Side-chain changes in a minibinder against a bacterial XRE-family regulator

The binder covers a largely hydrophobic surface where a helix of the target lies beside several strands, with charged residues and loops around the rim. The target is a putative bacterial transcriptional regulator of the XRE family, and the binder is a 75-residue helical miniprotein. All structures and outcomes here come from computed predictions, and no affinity has been measured.

Target sequence: MEVMVATTEPVRTSESDRAGKMLRDWRLRKGLSQLALSSQAGISARHLSFVETGRSVPSTELIVHLGEHLEIPLRERNRILLAAGHAPVYSHHRPDDPELAVVRSELSQMIAAVEPVPAVICDRHWGLVEANGTIAVLLDGCAPHLLEPPANVLRLTLHPDGMAPRIANLATIRNHLIGQVRRRAEWTGDRVLADLARELSAYSSDSDEESESVDDSVVVPLRLRHPDGELSFFTMAAALTSARDVTIDEYTVELFAPADGRTREFLTDHA

Starting binder: SRREIRRLIIAYALQVVELLLDFFPGSEADDAIERLLPRWKPSPKDDDDDEEARRLRARYRRVERRFRRARRRRR

Structure prediction before any mutation:
């Protein structure tokens, strides 16, 4: 109950309970016991237990320290900080921030330098931030409305008016990508990702008997039909490490490495 | 700050170079790496007091040597 008007009692803050619960949830997701995490982080297991149960309010420094050990995304670290009654530590940029424009320009030049390897920069929702010129090879035949900003790389891939008709292993790719979105949605609690997963799932009609749910440990090549022979790519992703800004921390570069010589020659000739 | 953003982009570019070296054997990656390394080279005038700047310069030198060694072996 958020009746703030007459708080006359000593406050055992439910916000500090929330921060402790969030930290515990992240520890459990990493498969770590309190003893293992406290040992890695150099704090007592008793202290960690008190923090997780709300008996002690974690300091800003402790939340940052544990966040680093648990590899908690910076946005989520800020949420934990706020839940504990502290100011956020990690900044973020609005879409129109001039500093973000500088970052995007530098990233655009970087992926242009890797041509003819197709490359894109995506945000936390797989929104298209930048793409190099060779990406046009992958997007050939996509309906123009899918390319209008804000474009989404997963929508472009799986939409019936997008790349989907060209993907020879569509069911495998669909299951793989939707699984990634769902996992990130669960980890972050991000409703936009949950909605995206539902949208992407609705494109499918009934081609899913393959439902092998090849989750995380298997490299899944993207196989595209082409008159001159099937093109095959491995997707490789690089995330910015050591970022101190939430917006930039959530950008990824995706490279589409040609998986065979035919595909490599095609990219070189088509450039 | 802009200096910190620059360092972050350089680290990212080095990671891309490492991916190219790991997964694109032969000379196809050489042209890309030749474009990437000089463009995103850490400044020698960055504060030497900053350990992150020193680590970044050291990482750059290691990646550059790895590239030069790989190129010589293909020649």
């Amino acid at each position: 109950m958020e009746v703030m008007v007459a708080t006359t009692e000593p406050v055992r803050t439910s916000e500090s309970d929330r921060a402790g619960k969030m930290l515990r949830d992240w520890r459990l997701r990493k498969g770590l016991s309190q003893l293992a995490l406290s040992s890695q982080a150099g704090i007592s297991a008793r202290h960690l237990s008190f923090v997780e149960t709300g008996r002690s309010v974690p300091s800003t420094e402790l939340i940052v320290h544990l966040g680093e050990h648990l590899e908690i995304p910076l946005r989520e670290r800020n949420r934990i900080l706020l839940a504990a009654g502290h100011a956020p530590v990690y900044s973020h940029h609005r879409p129109d921030d001039p500093e973000l424009a500088v970052v995007r320009s530098e990233l655009s030049q970087m992926i242009a330098a890797v041509e003819p390897v197709p490359a894109v920069i995506c945000d936390r929702h797989w929104g298209l931030v930048e793409a190099n010129g060779t990406i046009a090879v992958l997007l050939d035949g996509c309906a123009p409305h899918l390319l209008e900003p804000p474009a989404n790389v997963l929508r472009l891939t799986l939409h019936p008016d997008g790349m989907a008709p060209r993907i020879a292993n569509l069911a495998t790719i669909r299951n793989h990508l939707i699984g990634q979105v769902r996992r990130r949605a669960e980890w972050t609690g991000d409703r936009v990702l949950a909605d995206l997963a539902r949208e992407l799932s609705a494109y499918s009609s009934d081609s899913d008997e393959e439902s092998e749910s090849v989750d995380d440990s298997v490299v899944v090549p993207l196989r595209l039909r082409h008159p001159d022979g099937e093109l095959s790519f491995f997707t490789m992703a690089a995330a910015l490490t050591s970022a101190r800004d939430v917006t930039i921390d959530e950008y990824t570069v995706e490279l589409f490495a040609p998986a065979d010589g035919r595909t490599r020659e095609f990219l070189t000739d088509h450039a | 700050s802009r200096r910190e953003i620059r360092r972050l982009i350089i680290a990212y570019a080095l990671q891309v170079v490492e991916l190219l070296l790991d997964f694109f054997p032969g000379s196809e990656a050489d042209d890309a790496i030749e474009r990437l390394l000089p463009r995103w080279k850490p400044s020698p005038k960055d504060d030497d007091d900053d350990e992150e700047a020193r680590r970044l310069r050291a990482r750059y030198r290691r990646v550059e040597r790895r590239f030069r060694r790989a190129r010589r072996r293909r020649r």

The starting design is the initial running best. Changed residues always belong to the binder.

Trial 1, Val16Met+Arg35Leu, scores far below the start. In the first binder helix, Val16 only grazes target Met110, Val114 and Leu255. In the second, Arg35 hydrogen-bonds to the backbone of target Ala113 and Glu115. Leucine cannot make those bonds and methionine may crowd the interface, but the variant has no reliable pose to check.

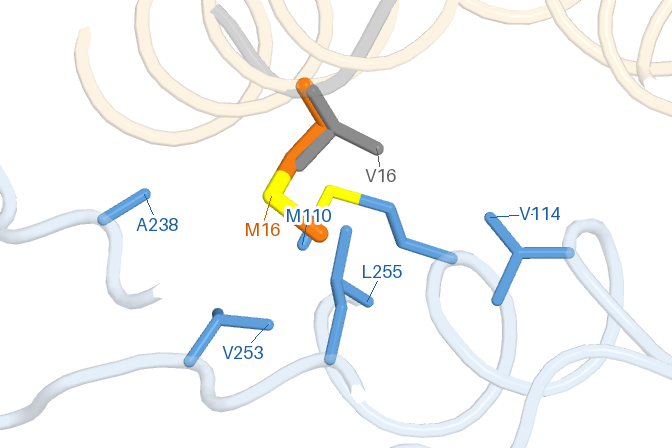
Val16Met overlaid on the earlier pose near target Met110, Val114 and Leu255, with the old side chain gray, the new one orange and target residues blue. In every panel, a dashed line is a polar contact in that particular model; the text goes by what most predictions agree on, which may be fewer bonds.

In trial 2, Val16Asp+Arg39Leu, predicted binding is sharply reduced, and the binder cannot be placed with confidence. Aspartate brings a charge into hydrophobic surroundings, while leucine gives up Arg39's salt bridge to target Glu106 and hydrogen bond to Gln109. Either could be costly.

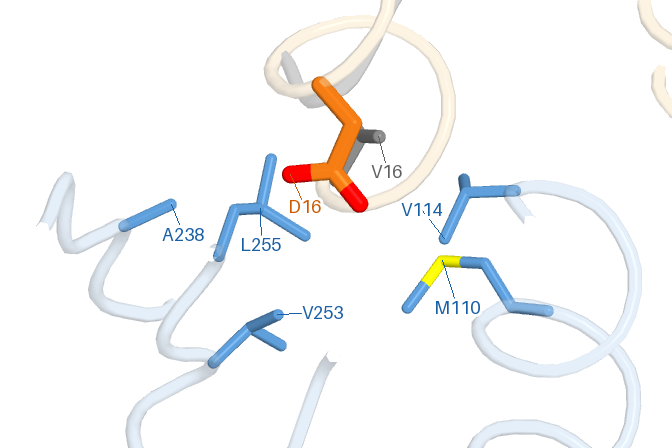
Val16Asp overlaid on the earlier pose near target Met110, Val114 and Leu255.

Trial 3, Ile5Val+Arg35Ile, is expected to hurt badly, with no dependable pose. Valine shortens a side chain resting on target Val103, and isoleucine cannot supply Arg35's hydrogen bonds. The latter looks like the bigger chemical loss, though the pair leaves that unproven.

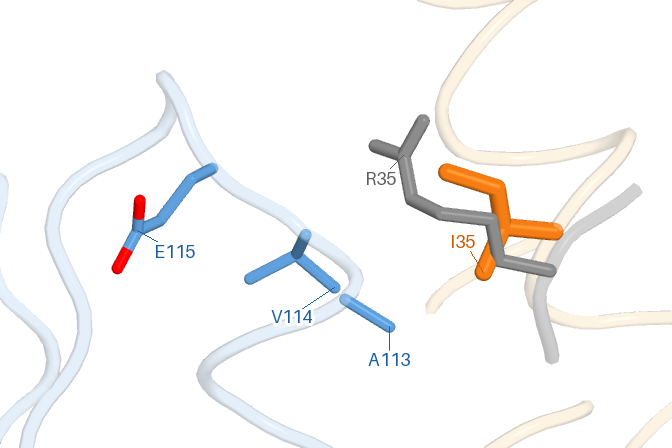
Arg35Ile with target Ala113, Val114 and Glu115.

Trial 4, Tyr12His, scores below the start. This first-helix tyrosine lies against target Leu107, Met110, Leu240 and Val253 and hydrogen-bonds to the Val253 backbone. Histidine is smaller and more polar, but its placement is too uncertain to show what causes the drop.

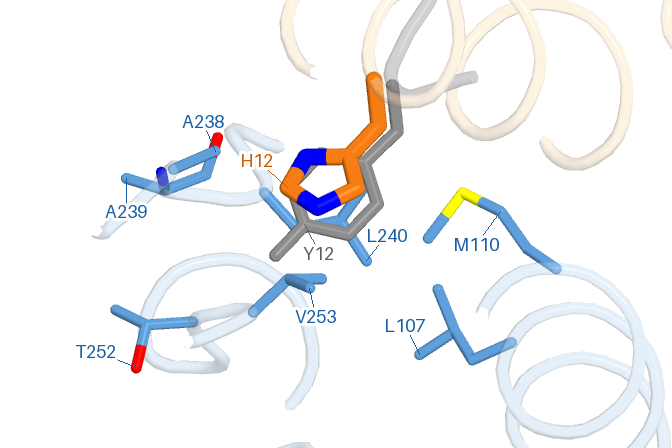
Tyr12His with target Leu107, Met110, Leu240 and Val253.

With Leu8Ala+Ala11Asp in trial 5, predicted binding is improved. Both sit in the first helix. Leu8 had touched target Ser242 and Ile248, and Ala11 had no lasting partner; their replacements just brush Thr241. Binder Ile5 and Ile9 also lose contact with target Val103 and Leu107, respectively. These losses do not explain the gain, though less bulk may suit this target loop. The pair is carried forward.

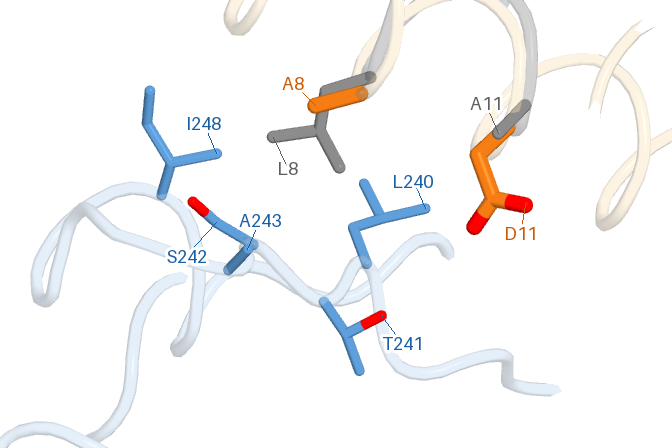
Leu8Ala+Ala11Asp beside target Thr241, Ser242 and Ile248.

Trial 6, Ile9Leu+Phe23Ala, scores above the running best. Leu9 keeps isoleucine's contact with target Glu106 and also reaches Leu107, while Ala23 still meets Met236 without a ring. Binder Ala8 now touches target Ala243. Leucine's different branching may fit the target helix better, but the credit belongs to the pair, and both changes stay.

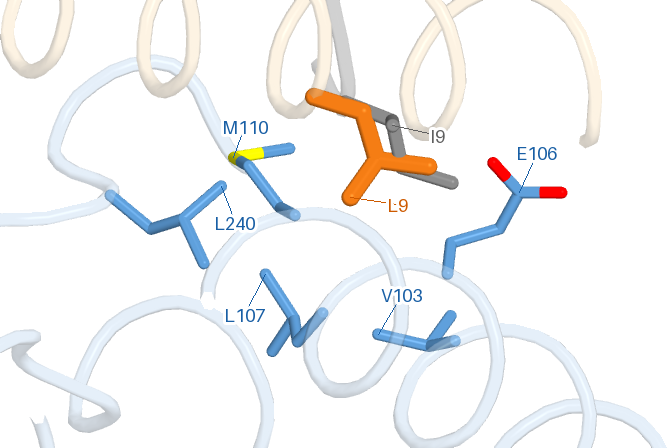
Ile9Leu with target Val103, Glu106 and Leu107.

Ala8Ile+Leu19Phe, in trial 7, is expected to hurt. Position 8 trades target Ala243 for Ile248, and Phe19 keeps Met236 and Leu255 on the strands but loses Ala238. Binder Ile5 loses target Ile248, and Tyr12 loses its contact and hydrogen bond with Thr252. Added bulk plausibly shifts the first helix.

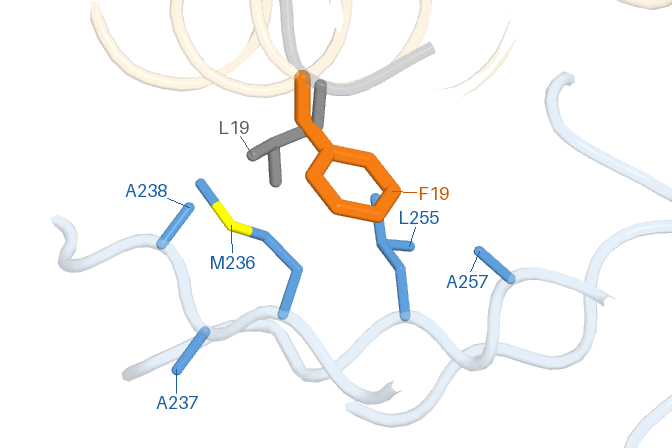
Leu19Phe with target Met236, Ala238 and Leu255.

Trial 8, Asp11Ser+Arg35Leu, scores well below the running best and yields no trustworthy pose. It replaces two hydrogen-bonding residues: Asp11, by now bonded to target Ser242, and Arg35, bonded to the Ala113 backbone. Serine may be too short to substitute, and leucine has no polar group.

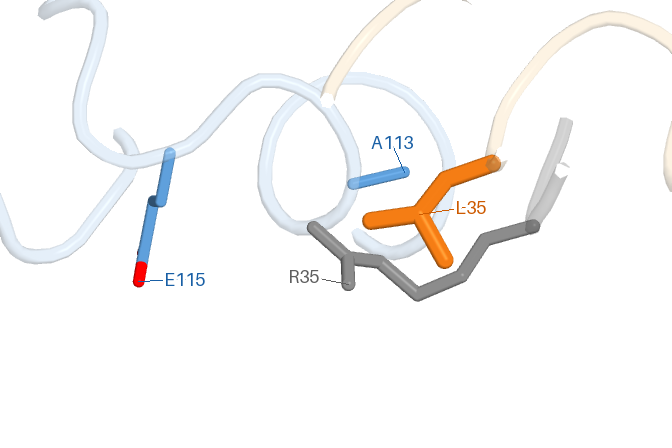
Arg35Leu with target Ala113 and Glu115.

In trial 9, Glu4Asp+Tyr12Glu, predicted binding is essentially unchanged. The shorter Asp4 leaves target Arg244 and skims Ser242 and Ala243. Glu12 loses several tyrosine contacts, including target Leu107, but keeps Met110, Leu240 and Val253, and hydrogen-bonds to the backbone of Ala239 instead of Thr252 and Val253. The ring thus seems dispensable here. Neither change is kept.

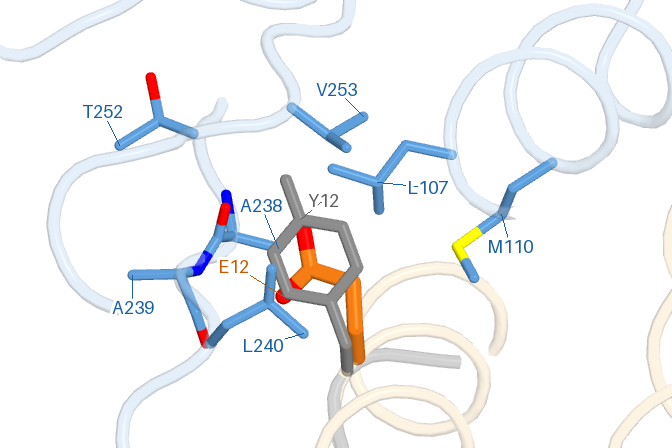
Tyr12Glu with target Met110, Ala239, Leu240 and Val253.

Trial 10, Phe24Leu+Arg39Pro, greatly reduces predicted binding. In the loop after the first helix, Phe24 had rested against target Val117, Pro258 and Arg264; leucine only skims the first two. Proline loses the salt bridge to target Glu106 and may distort the second helix, where Arg35 slips off target Ala113. Binder Leu9 gains target Met110, apparently too little to compensate.

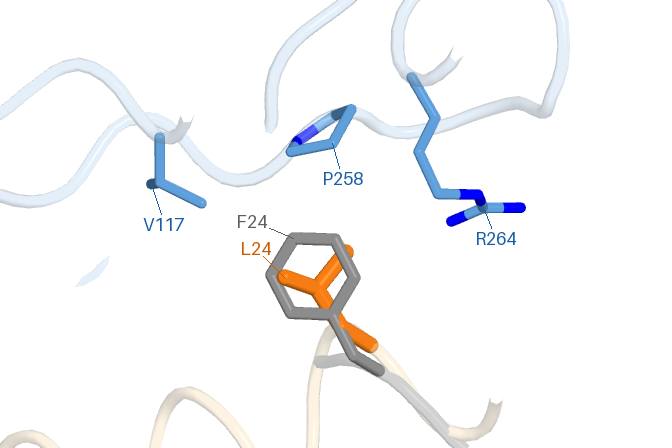
Phe24Leu with target Val117, Pro258 and Arg264.

Leu20Trp+Arg35Trp, trial 11, scores far below the running best, leaving the pose unresolved. Leu20 in the first helix only lightly touches target Val114, and there may be no room for tryptophan. At position 35, a rigid ring probably cannot reproduce arginine's bond to the target Ala113 backbone.

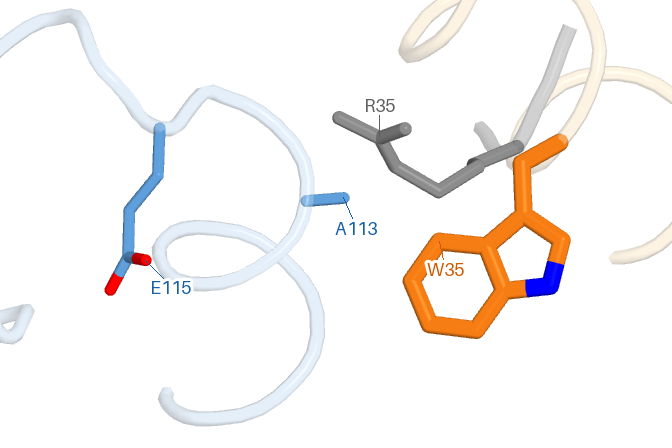
Arg35Trp overlaid on the earlier pose near target Ala113 and Glu115.

Trial 12, Asp11Leu+Ala13Tyr, is expected to hurt considerably. Leu11 forfeits the hydrogen bond to target Ser242. Tyr13 keeps alanine's contact with Met110 and adds hydrogen bonds to Glu106, but binder residues 5, 8 and 9 lose target Ile248, Ala243 and Leu107, respectively, while Tyr12 gains Ile248. The new contacts may come at the price of a displaced helix.

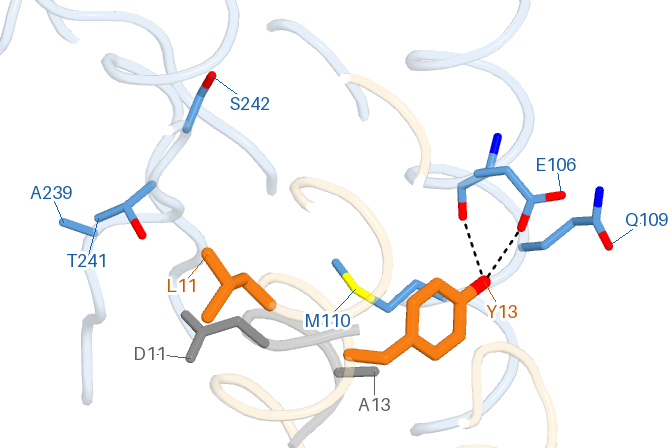
Asp11Leu+Ala13Tyr with target Glu106, Met110, Thr241 and Ser242.

For trial 13, Leu36Trp+Arg39Asn, predicted binding is heavily reduced and no convincing pose emerges. Leu36 in the second helix sits against target Met110 and Ala113, where tryptophan may be too large. Asparagine is polar but short and neutral, so it cannot replace the salt bridge to target Glu106.

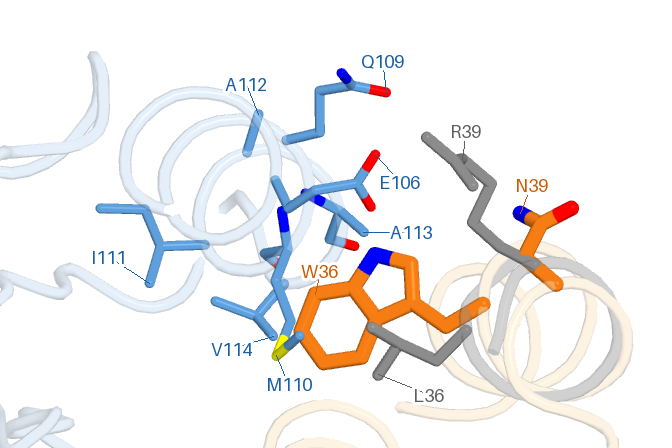
Leu36Trp+Arg39Asn overlaid on the earlier pose near target Glu106, Met110 and Ala113.

Trial 14, Tyr12Ala, scores above the running best and replaces it. Of tyrosine's broad contacts, alanine retains only target Met110 and Leu240. The backbone hydrogen bonds disappear, as does binder Ala8's contact with target Ala243. Contacts alone do not explain the improvement. A small, helix-favoring residue may seat more easily, which would fit glutamate being tolerated and the histidine ring faring poorly, although histidine was tried in an earlier design.

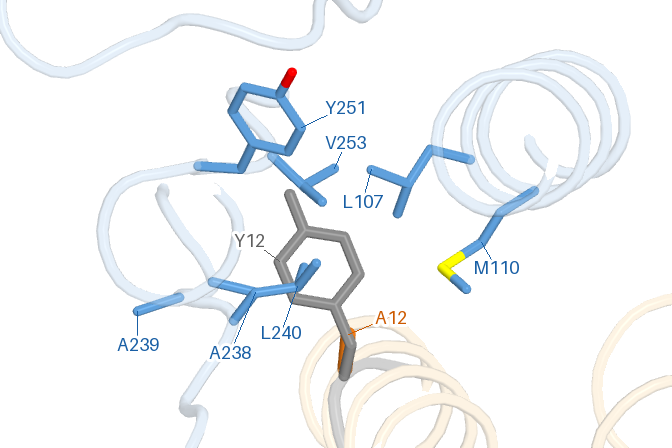
Tyr12Ala with target Met110, Leu240 and Val253.

Trial 15, Ala32Gly+Leu36Phe, is expected to hurt a great deal. Gly32 loses alanine's light touch on target Val114, while Phe36 keeps Met110 and Ala113. Binder Ala8 gains contacts with the target loop, but Leu19 loses target Ala238 and Arg35 loses its hold on Ala113. Glycine may loosen the second helix, or phenylalanine may push it away.

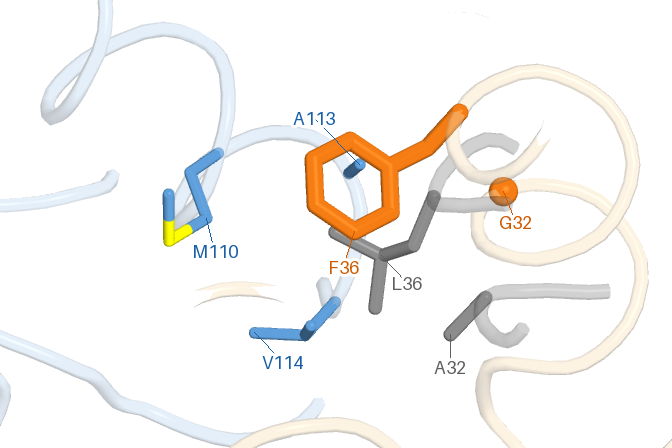
Ala32Gly+Leu36Phe with target Met110, Ala113 and Val114.

Ser1Arg, in trial 16, scores about level with the running best. Serine hardly reaches target Glu99, whereas arginine forms a salt bridge with it. At a flexible, probably exposed terminus, that pairing may be worth little. The change is not kept.

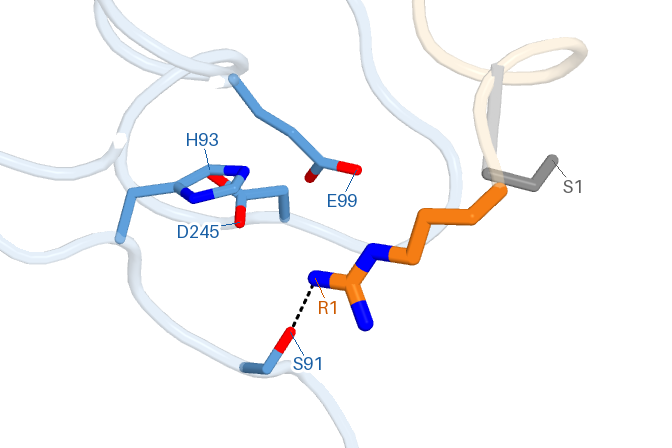
Ser1Arg with target Glu99 and nearby His93 and Asp245.

The overall best is the trial 14 design, carrying Leu8Ala+Ile9Leu+Ala11Asp+Tyr12Ala+Phe23Ala. It scores far above the start, with a confidently predicted interface.

Final binder: SRREIRRALIDAALQVVELLLDAFPGSEADDAIERLLPRWKPSPKDDDDDEEARRLRARYRRVERRFRRARRRRR

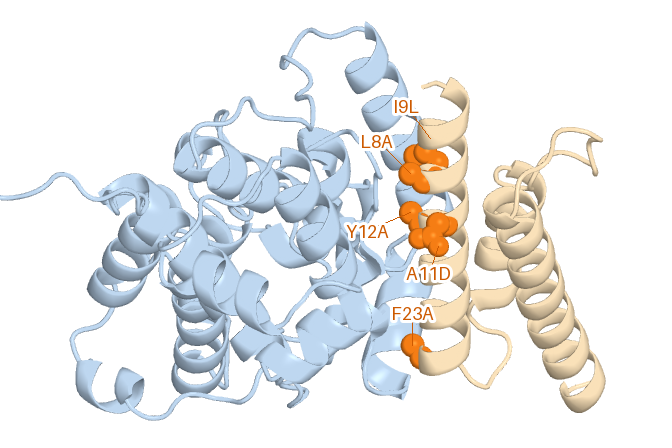
The final complex, with the target pale blue, the binder pale orange and the changed side chains as orange spheres.

Against this target, the predictions favor a first helix with small or medium nonpolar side chains at the interface. Binder Ile5 and Leu9 cover target Val103 and Leu107, Ala12 and Ala13 meet Met110, and Val16, Leu19 and Ala23 follow the strands. Alanine at 8 and aspartate at 11 suit the neighboring target loop as a pair. Beyond that helix, aromatic Phe24 covers target Val117 and Pro258, and Leu36 and Trp40 also contact Met110.

Around this patch, the favored design keeps long polar side chains: Arg35 for the target backbone at Ala113 and Glu115, and Arg39 for Glu106 and Gln109. Every variant replacing either arginine scores far lower, though each includes a second change. Binder Glu4 and Glu28 pair with target Arg244 and Arg264. With the same caution about paired changes, the predictions argue against added bulk at 8, 13, 16, 19, 20 and 36, charge at 16, and glycine or proline in the second helix. Only position 12 shows a gain from a change made alone, and there the predictions prefer alanine despite its fewer contacts.